# Designing a nanobody against an ABM domain protein

A site that mixes aromatic rings with charged side chains poses a problem: a binder must cover the nonpolar surface while finding partners for the polar groups it takes out of water. The target here, an ABM domain-containing protein from Myxococcota, presented such a site across its helices and strands. All structures and binding outcomes below were computed, and none was measured experimentally.

Target sequence: MANMVIAVYRPREGHEARLLEVVREHVPALRRLGLATARPPVVLRAKDGSLLEIFEWVSAEAVEKAHHHPEVQKLWARFEEVCEWTPLGALEEAKVPFSHFDLVEF

Starting nanobody: QVQLQESGGGLVQAGGSLRLSCVASGRISSSLAMVWFRQAPGKERKFVAAIRSRYTRYAESVKGRFTISRDNAKNTVHLQMNSLKPEDTAVYYCHSFVPFYPDDYWGKGTQVTVSS

The two are predicted to dock like this:
Amino acid sequence: MANMVIAVYRPREGHEARLLEVVREHVPALRRLGLATARPPVVLRAKDGSLLEIFEWVSAEAVEKAHHHPEVQKLWARFEEVCEWTPLGALEEAKVPFSHFDLVEF
Amino acid sequence: QVQLQESGGGLVQAGGSLRLSCVASGRISSSLAMVWFRQAPGKERKFVAAIRSRYTRYAESVKGRFTISRDNAKNTVHLQMNSLKPEDTAVYYCHSFVPFYPDDYWGKGTQVTVSS
Repeated sequence: MANMVIAVYRPREGHEARLLEVVREHVPALRRLGLATARPPVVLRAKDGSLLEIFEWVSAEAVEKAHHHPEVQKLWARFEEVCEWTPLGALEEAKVPFSHFDLVEF
Repeated sequence: QVQLQESGGGLVQAGGSLRLSCVASGRISSSLAMVWFRQAPGKERKFVAAIRSRYTRYAESVKGRFTISRDNAKNTVHLQMNSLKPEDTAVYYCHSFVPFYPDDYWGKGTQVTVSS
């Protein structure tokens, strides 16, 4: 069963541009590998500079396959260099009912 | 699928030190992040420190006094707490997640009490 995910990437200081490069490549790579659906991802920027990536996995099993796929492992290692994964609830935007974000387009 | 168990809590006088440990077992991933939170009575849980790969991060209130470290051979994360203050009194929880999995994991917590 397909499912949506919201990933939050807090850029490490000085790595904001590099984070954008990794995010630009992320869902396209997952889609080519049959792990993400054809649904276009939505990428947003929060006030603190964090990026939100909203995308659809083809299934729960796809997440497990991603963790064991060499190409995905290399891509996710680049995430580790440039950002931290943080809870959605850590954003200031999560504290109010009508948050606005900037849309990130590639 | 991951079980976390904290240890090392106790009663200590202000200015003292404690070393907390969190042992992870079960289905362990090399990508496992380990985070310490604490919760004082009647308060929400607050972030204390995190370690993932070679990267560490600390809450401002503990920076310079607490040190997080990881022993990958034992799947254990430690929190060395020095120069303890009564304000550090809380239940300390170990928390873990694996990227993009929906599940996260919490230990049962260990009590730290700092007397003046």

Numbering is sequential along each chain and follows no antibody scheme. In the binder's third binding loop, CDR3, Phe100 lay among the target's Ala7, Tyr9, His26, Phe55, Trp57, Trp76 and Trp85. Binder Arg27 in CDR1 and Arg52 and Arg57 in CDR2 formed salt bridges with target Glu64, Glu80 and Glu84, respectively. Every change was made to the binder. Each design was built from and compared with the reference, the best design so far, initially the starting nanobody.

1. Changing phenylalanine 100 to threonine sent computed binding sharply down. The design had no reliable placement on the target. Threonine is small and partly polar, so it probably could not fill the aromatic pocket that the CDR3 ring had occupied.

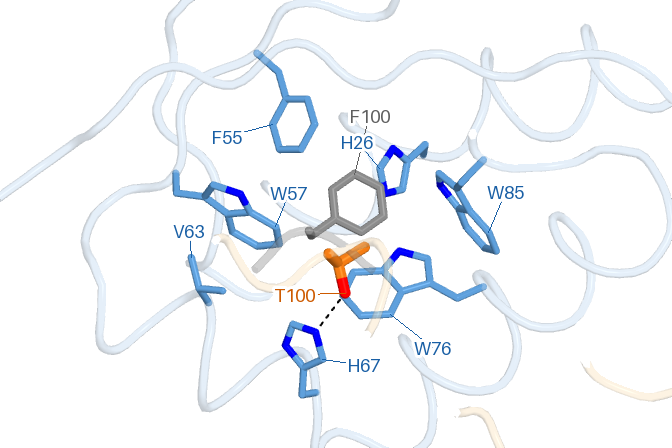
Phenylalanine 100 (gray) to threonine (orange), with target residues in blue, including Phe55, Trp57 and Trp76. Throughout, dashed lines are the polar contacts of just the one model drawn; the text counts only contacts that most of the models share.

2. Tyrosine 55 to glutamine, arginine 57 to asparagine and phenylalanine 100 to asparagine were together predicted to impair binding severely. They removed the pocket ring, a CDR2 ring lying against target Arg12 and Glu81, and the charge paired with target Glu84. No trustworthy complex emerged to show which loss mattered most.

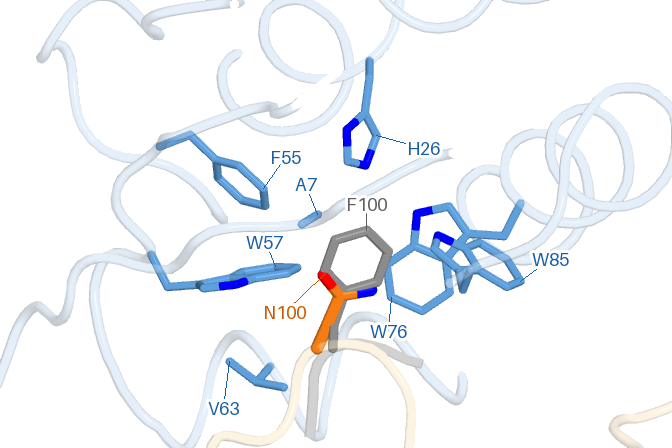
Phenylalanine 100 to asparagine, with target His26, Phe55 and Trp57.

3. With tyrosine 55 to arginine, arginine 57 to lysine and phenylalanine 100 to valine, predicted affinity fell steeply. The binder's position became uncertain. Lysine kept a positive charge and valine stayed nonpolar, but neither matched the shape it replaced, and the new charge at 55 may also have contributed.

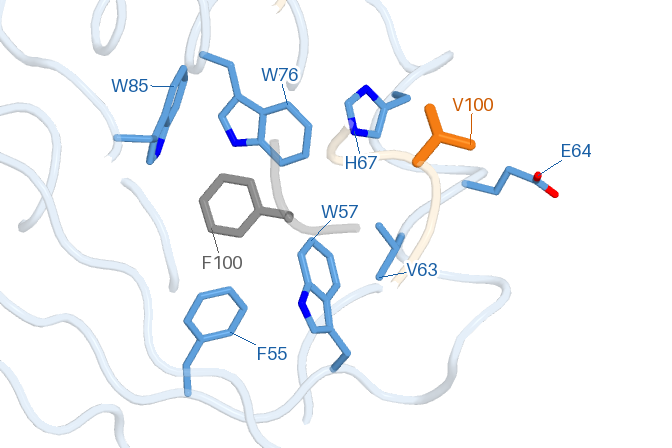
Phenylalanine 100 to valine, overlaid on the reference pose with target Phe55, Trp57 and Trp76.

4. Tyrosine 55 to aspartate, proline 99 to glutamine and tyrosine 101 to histidine were predicted to be highly damaging. In CDR3, Pro99 had rested against target His67 and Trp85, and Tyr101 against target Val63, Glu64 and His67. The new contacts could not be established, but keeping the binder's Phe100 was evidently insufficient.

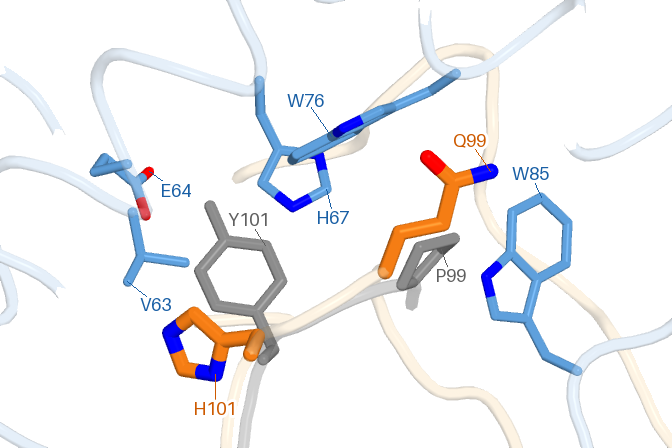
Proline 99 to glutamine and tyrosine 101 to histidine, with target Glu64, His67 and Trp85.

5. Combining arginine 57 to lysine, phenylalanine 100 to leucine and tyrosine 101 to phenylalanine was predicted to diminish binding greatly. Although each change looked conservative, no dependable arrangement resulted. Leucine lacks a flat face for the target's rings, a plausible cause that could not be separated from the other changes.

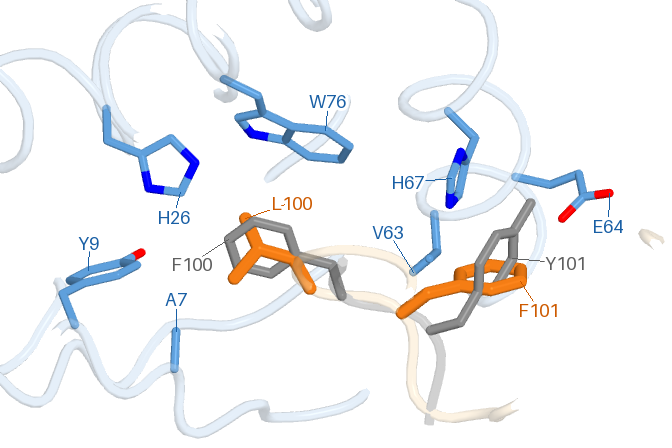
Phenylalanine 100 to leucine and tyrosine 101 to phenylalanine, with target Tyr9, His26 and Val63.

6. Proline 99 to glutamine, alone, left computed binding about level, and the reference stayed. The residue kept its backbone hydrogen bond to target His67 and its contact with Trp85, while trading packing against His67 for Trp76. A backbone bond can survive a new side chain, and the loss in design 4 probably involved the accompanying changes.

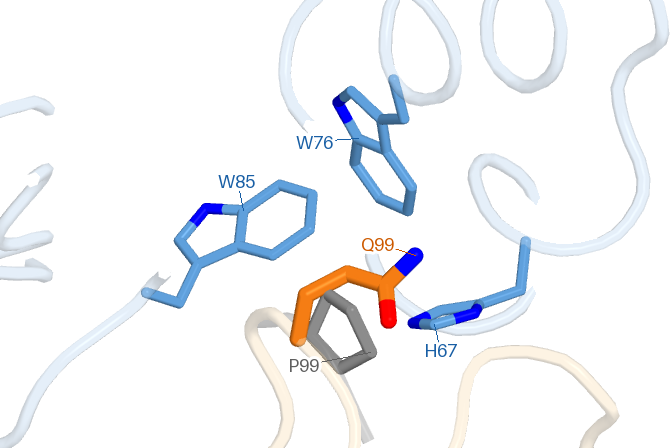
Proline 99 to glutamine, with target His67, Trp76 and Trp85.

7. After tyrosine 55 to glutamate, phenylalanine 100 to leucine and tyrosine 101 to phenylalanine, computed binding went far down. The binder could not be placed with certainty. It had again lost its pocket ring, and the new acid at 55 may have been repelled by target Glu81.

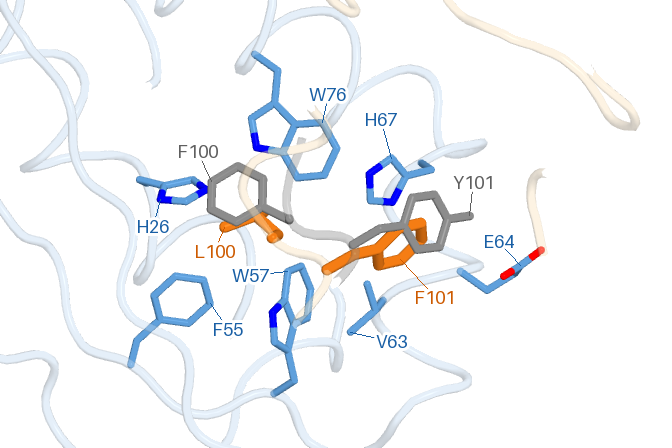
Phenylalanine 100 to leucine and tyrosine 101 to phenylalanine, with target Phe55, Trp57 and His67.

8. Tyrosine 55 to glutamine, arginine 57 to glutamine and phenylalanine 100 to aspartate made predicted affinity fall heavily. The complex was poorly defined. Burying a carboxylate among aromatic rings is generally costly, and removing the partner of target Glu84 probably added to the penalty.

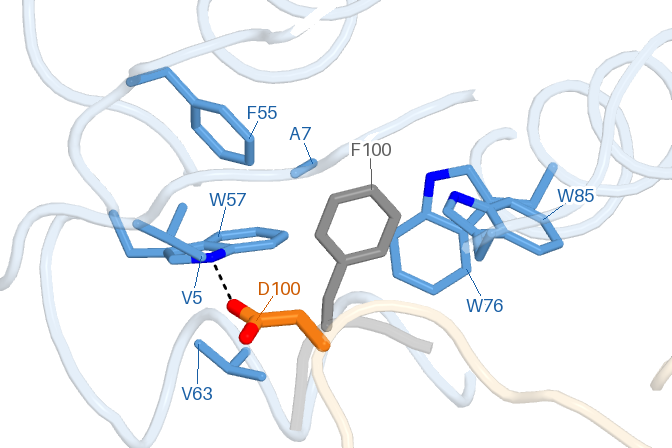
Phenylalanine 100 to aspartate, with target Val5, Ala7, Phe55 and Trp57.

9. Arginine 57 to isoleucine was predicted to impair binding severely. This CDR2 arginine had lain along target Arg10 and Glu84, and without it no convincing pose remained. Its reach and its salt bridge to Glu84 apparently outweighed any repulsion from Arg10. A nearby like charge is therefore weak grounds for removing a residue.

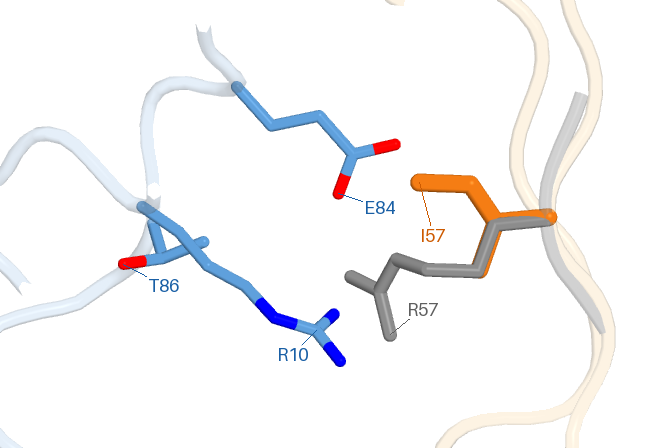
Arginine 57 to isoleucine, overlaid on the reference pose with target Arg10, Glu84 and Thr86.

10. Arginine 52 to phenylalanine was predicted to diminish binding, plainly though less drastically. The CDR2 arginine had touched target Trp85 and paired with Glu80. A phenyl ring offers that acid no polar partner, which may explain the loss, although the new geometry was too uncertain to tell.

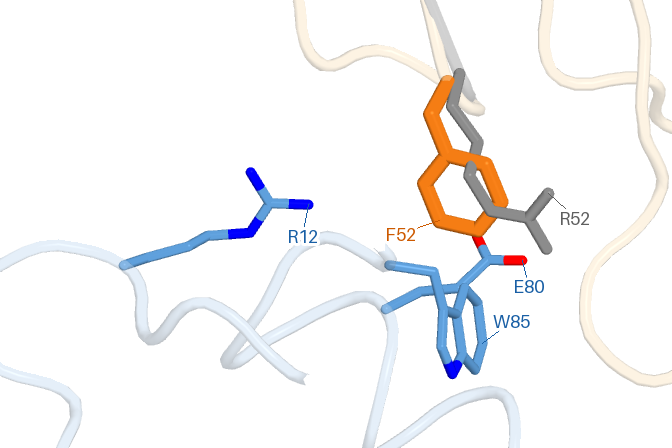
Arginine 52 to phenylalanine, overlaid on the reference pose with target Arg12, Glu80 and Trp85.

11. Tyrosine 101 to serine was predicted to be tolerated, with no clear gain, and was not kept. Packing against target Val63, Glu64 and His67 dwindled to a graze of Val63. Unlike its neighbour at 100, this ring seemed to contribute little despite its contacts.

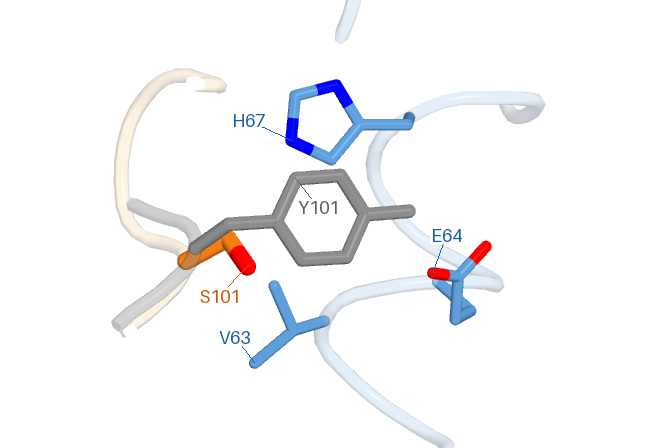
Tyrosine 101 to serine, with target Val63, Glu64 and His67.

12. With arginine 52 to glutamine, phenylalanine 100 to tyrosine and tyrosine 101 to lysine, predicted affinity rose, and this design became the reference. Binder Tyr100 kept most pocket contacts and hydrogen-bonded to target Tyr9, while Lys101 formed a salt bridge with target Glu64. Binder Gln52 gave up the bridge to target Glu80, instead meeting Glu84 and hydrogen-bonding to the Trp85 backbone. The pose shifted, bringing the binder's Ser29 and Ser31 to target Glu80 and moving its Arg57 away from target Arg10. Better polar pairing may explain the gain, but no single change could be credited.

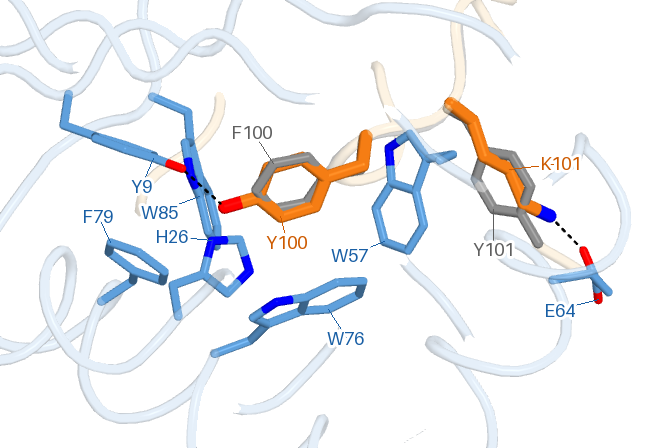
Phenylalanine 100 to tyrosine and tyrosine 101 to lysine, with target Tyr9, Trp57 and Glu64.

13. Leucine 32 to isoleucine, proline 99 to tyrosine and tyrosine 100 to arginine drove computed binding far down. No credible placement was found. Binder Leu32 in CDR1 and Pro99 had both touched target Trp85, so their replacements may have fitted poorly there, while arginine would have carried a charge into the largely nonpolar pocket.

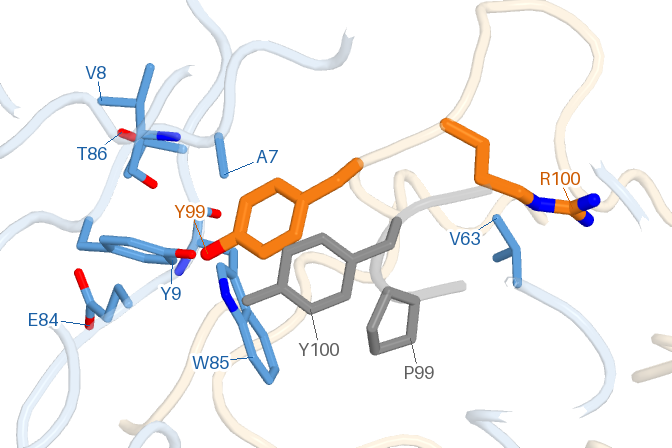
Proline 99 to tyrosine and tyrosine 100 to arginine, overlaid on the reference pose with target Ala7, Tyr9 and Trp85.

14. Arginine 27 to glutamine, serine 31 to aspartate and serine 53 to asparagine were predicted to be very damaging. In the reference, binder Arg27 paired with target Glu80, both serines hydrogen-bonded to target Arg12, and Ser31 also bonded to the target backbone at Glu80, Cys83 and Trp85. The new pose was unreliable, but removing a positive charge and adding a negative one beside Glu80 was plausibly unfavorable.

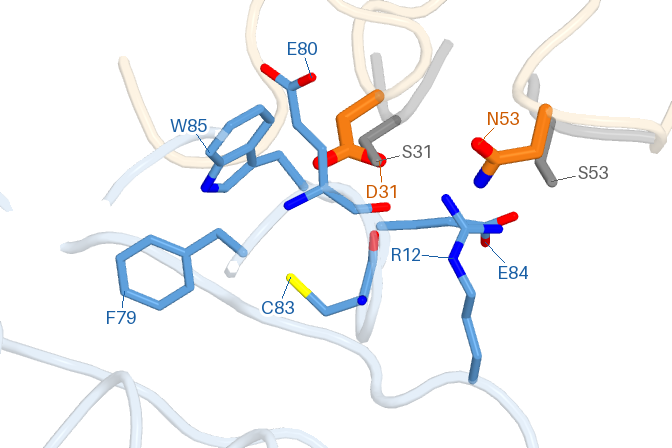
Serine 31 to aspartate and serine 53 to asparagine, overlaid on the reference pose with target Arg12, Glu80 and Glu84.

15. Serine 53 to glycine left predicted affinity essentially unchanged, so the reference stood. This CDR2 position lost its hydrogen bond to target Arg12 and only brushed Arg12 and Glu84. The bond was probably worth little, as is common where water can substitute.

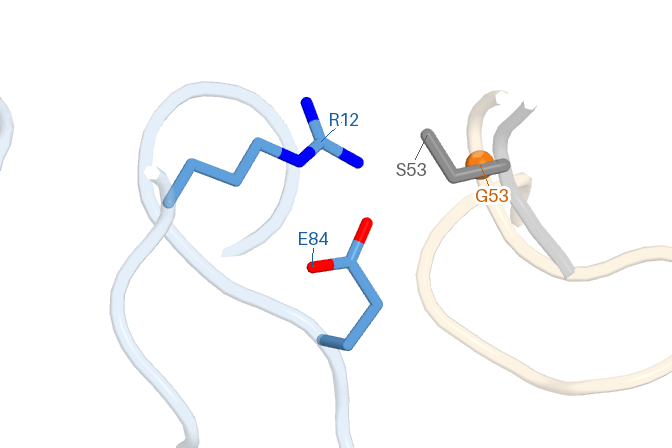
Serine 53 to glycine, with target Arg12 and Glu84.

16. Serine 31 to tryptophan was predicted to boost binding and was carried forward. The CDR1 residue exchanged its hydrogen bonds for packing against target His67, Gln73, Trp76, Glu80 and Trp85, suggesting that covering this surface more than repaid the lost bonds. The pose shifted again: binder Tyr55 settled against target Arg12 and Glu81, while binder Ser29 and Leu32 lost their packing and Ser53 its hydrogen bond.

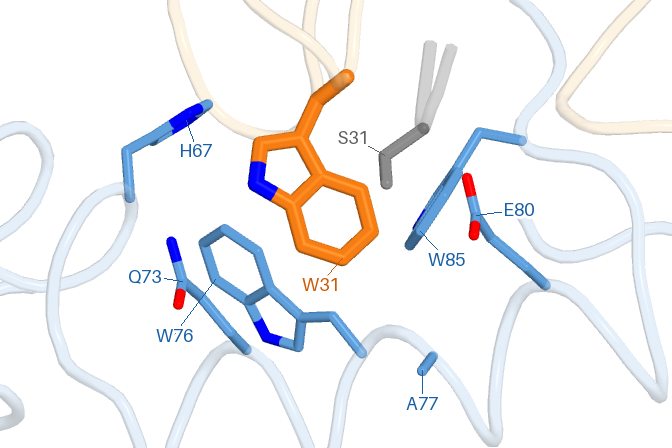
Serine 31 to tryptophan, with the old binder overlaid on the new pose beside target His67, Gln73, Trp76 and Trp85.

17. Serine 29 to aspartate, alanine 33 to isoleucine and serine 53 to arginine were predicted to improve binding, and all entered the reference. In CDR1, Asp29 turned a glancing contact with target His67 into a hydrogen bond, and Ile33 reached target Trp85 where alanine had no steady partner. Binder Arg53 lay against target Glu80 as serine had, now with a complementary charge, and binder Tyr100 regained contact with Trp85. Any of these could have contributed.

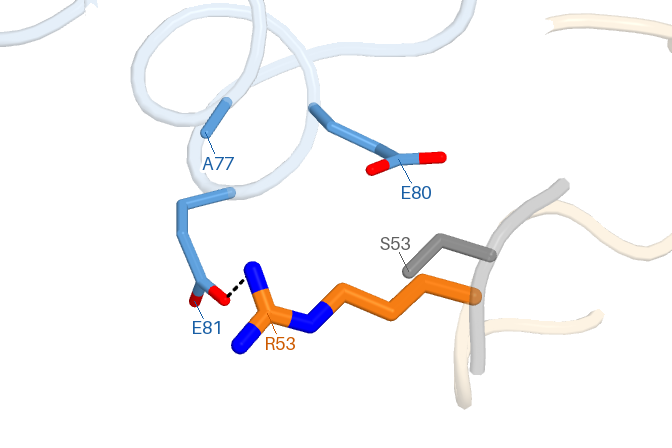
Serine 53 to arginine, with target Ala77, Glu80 and Glu81.

18. On changing tryptophan 31 to tyrosine, computed binding went up, giving a new reference. The smaller ring still met target His67, Gln73, Trp76 and Trp85 but no longer Glu80, and binder Phe97 gained contact with target Pro87. Tyrosine may have fitted more comfortably, though the contacts did not clearly explain the gain.

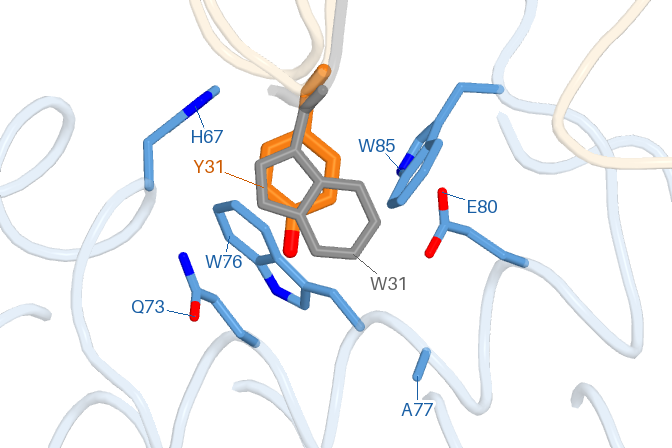
Tryptophan 31 to tyrosine, with target His67, Gln73, Trp76 and Glu80.

Design 18 was the best overall, with a confidently modelled interface and predicted binding far above that of the starting nanobody. It carried Asp29, Tyr31, Ile33, Gln52, Arg53, Tyr100 and Lys101.

Final nanobody: QVQLQESGGGLVQAGGSLRLSCVASGRIDSYLIMVWFRQAPGKERKFVAAIQRRYTRYAESVKGRFTISRDNAKNTVHLQMNSLKPEDTAVYYCHSFVPYKPDDYWGKGTQVTVSS

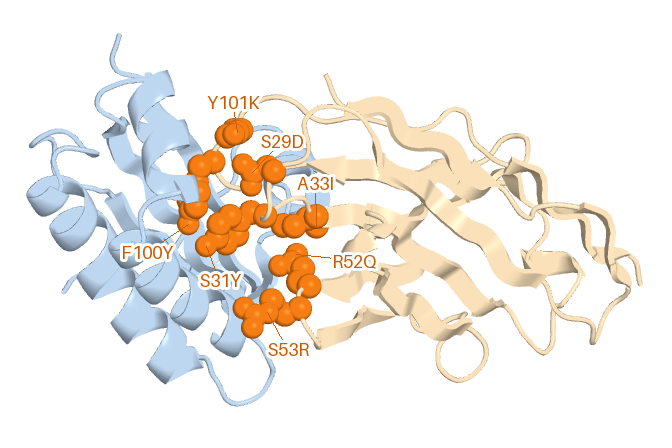
The final complex, with the target pale blue, the binder pale orange and side chains that differ from the start as orange spheres.

The predictions favored an aromatic ring at binder position 100, filling the pocket lined by target Phe55, Trp57 and Trp76, with tyrosine also able to hydrogen-bond to Tyr9. They favored another ring at 31, tyrosine over tryptophan and tryptophan over serine, covering target His67, Gln73, Trp76 and Trp85.

Around these rings, the predictions favored partners for the target's acids. Binder Arg57, paired with target Glu84, had the most direct support. In the final model, binder Arg53, Arg54 and Lys101 also bridged to target Glu80, Glu81 and Glu64, respectively. Hydrogen-bonding side chains at binder positions 29 and 52 and a nonpolar one at 33 suited that model, although these, like Arg53 and Lys101, arrived only in combinations.

The predictions argued against nonpolar replacements for the salt-bridging arginines at 52 and 57, and against giving up the ring at 100: every design with a small, aliphatic or charged residue there fared far worse, though only threonine was tried alone. There was more freedom at binder positions 53, 99 and 101, where single changes left computed binding about the same.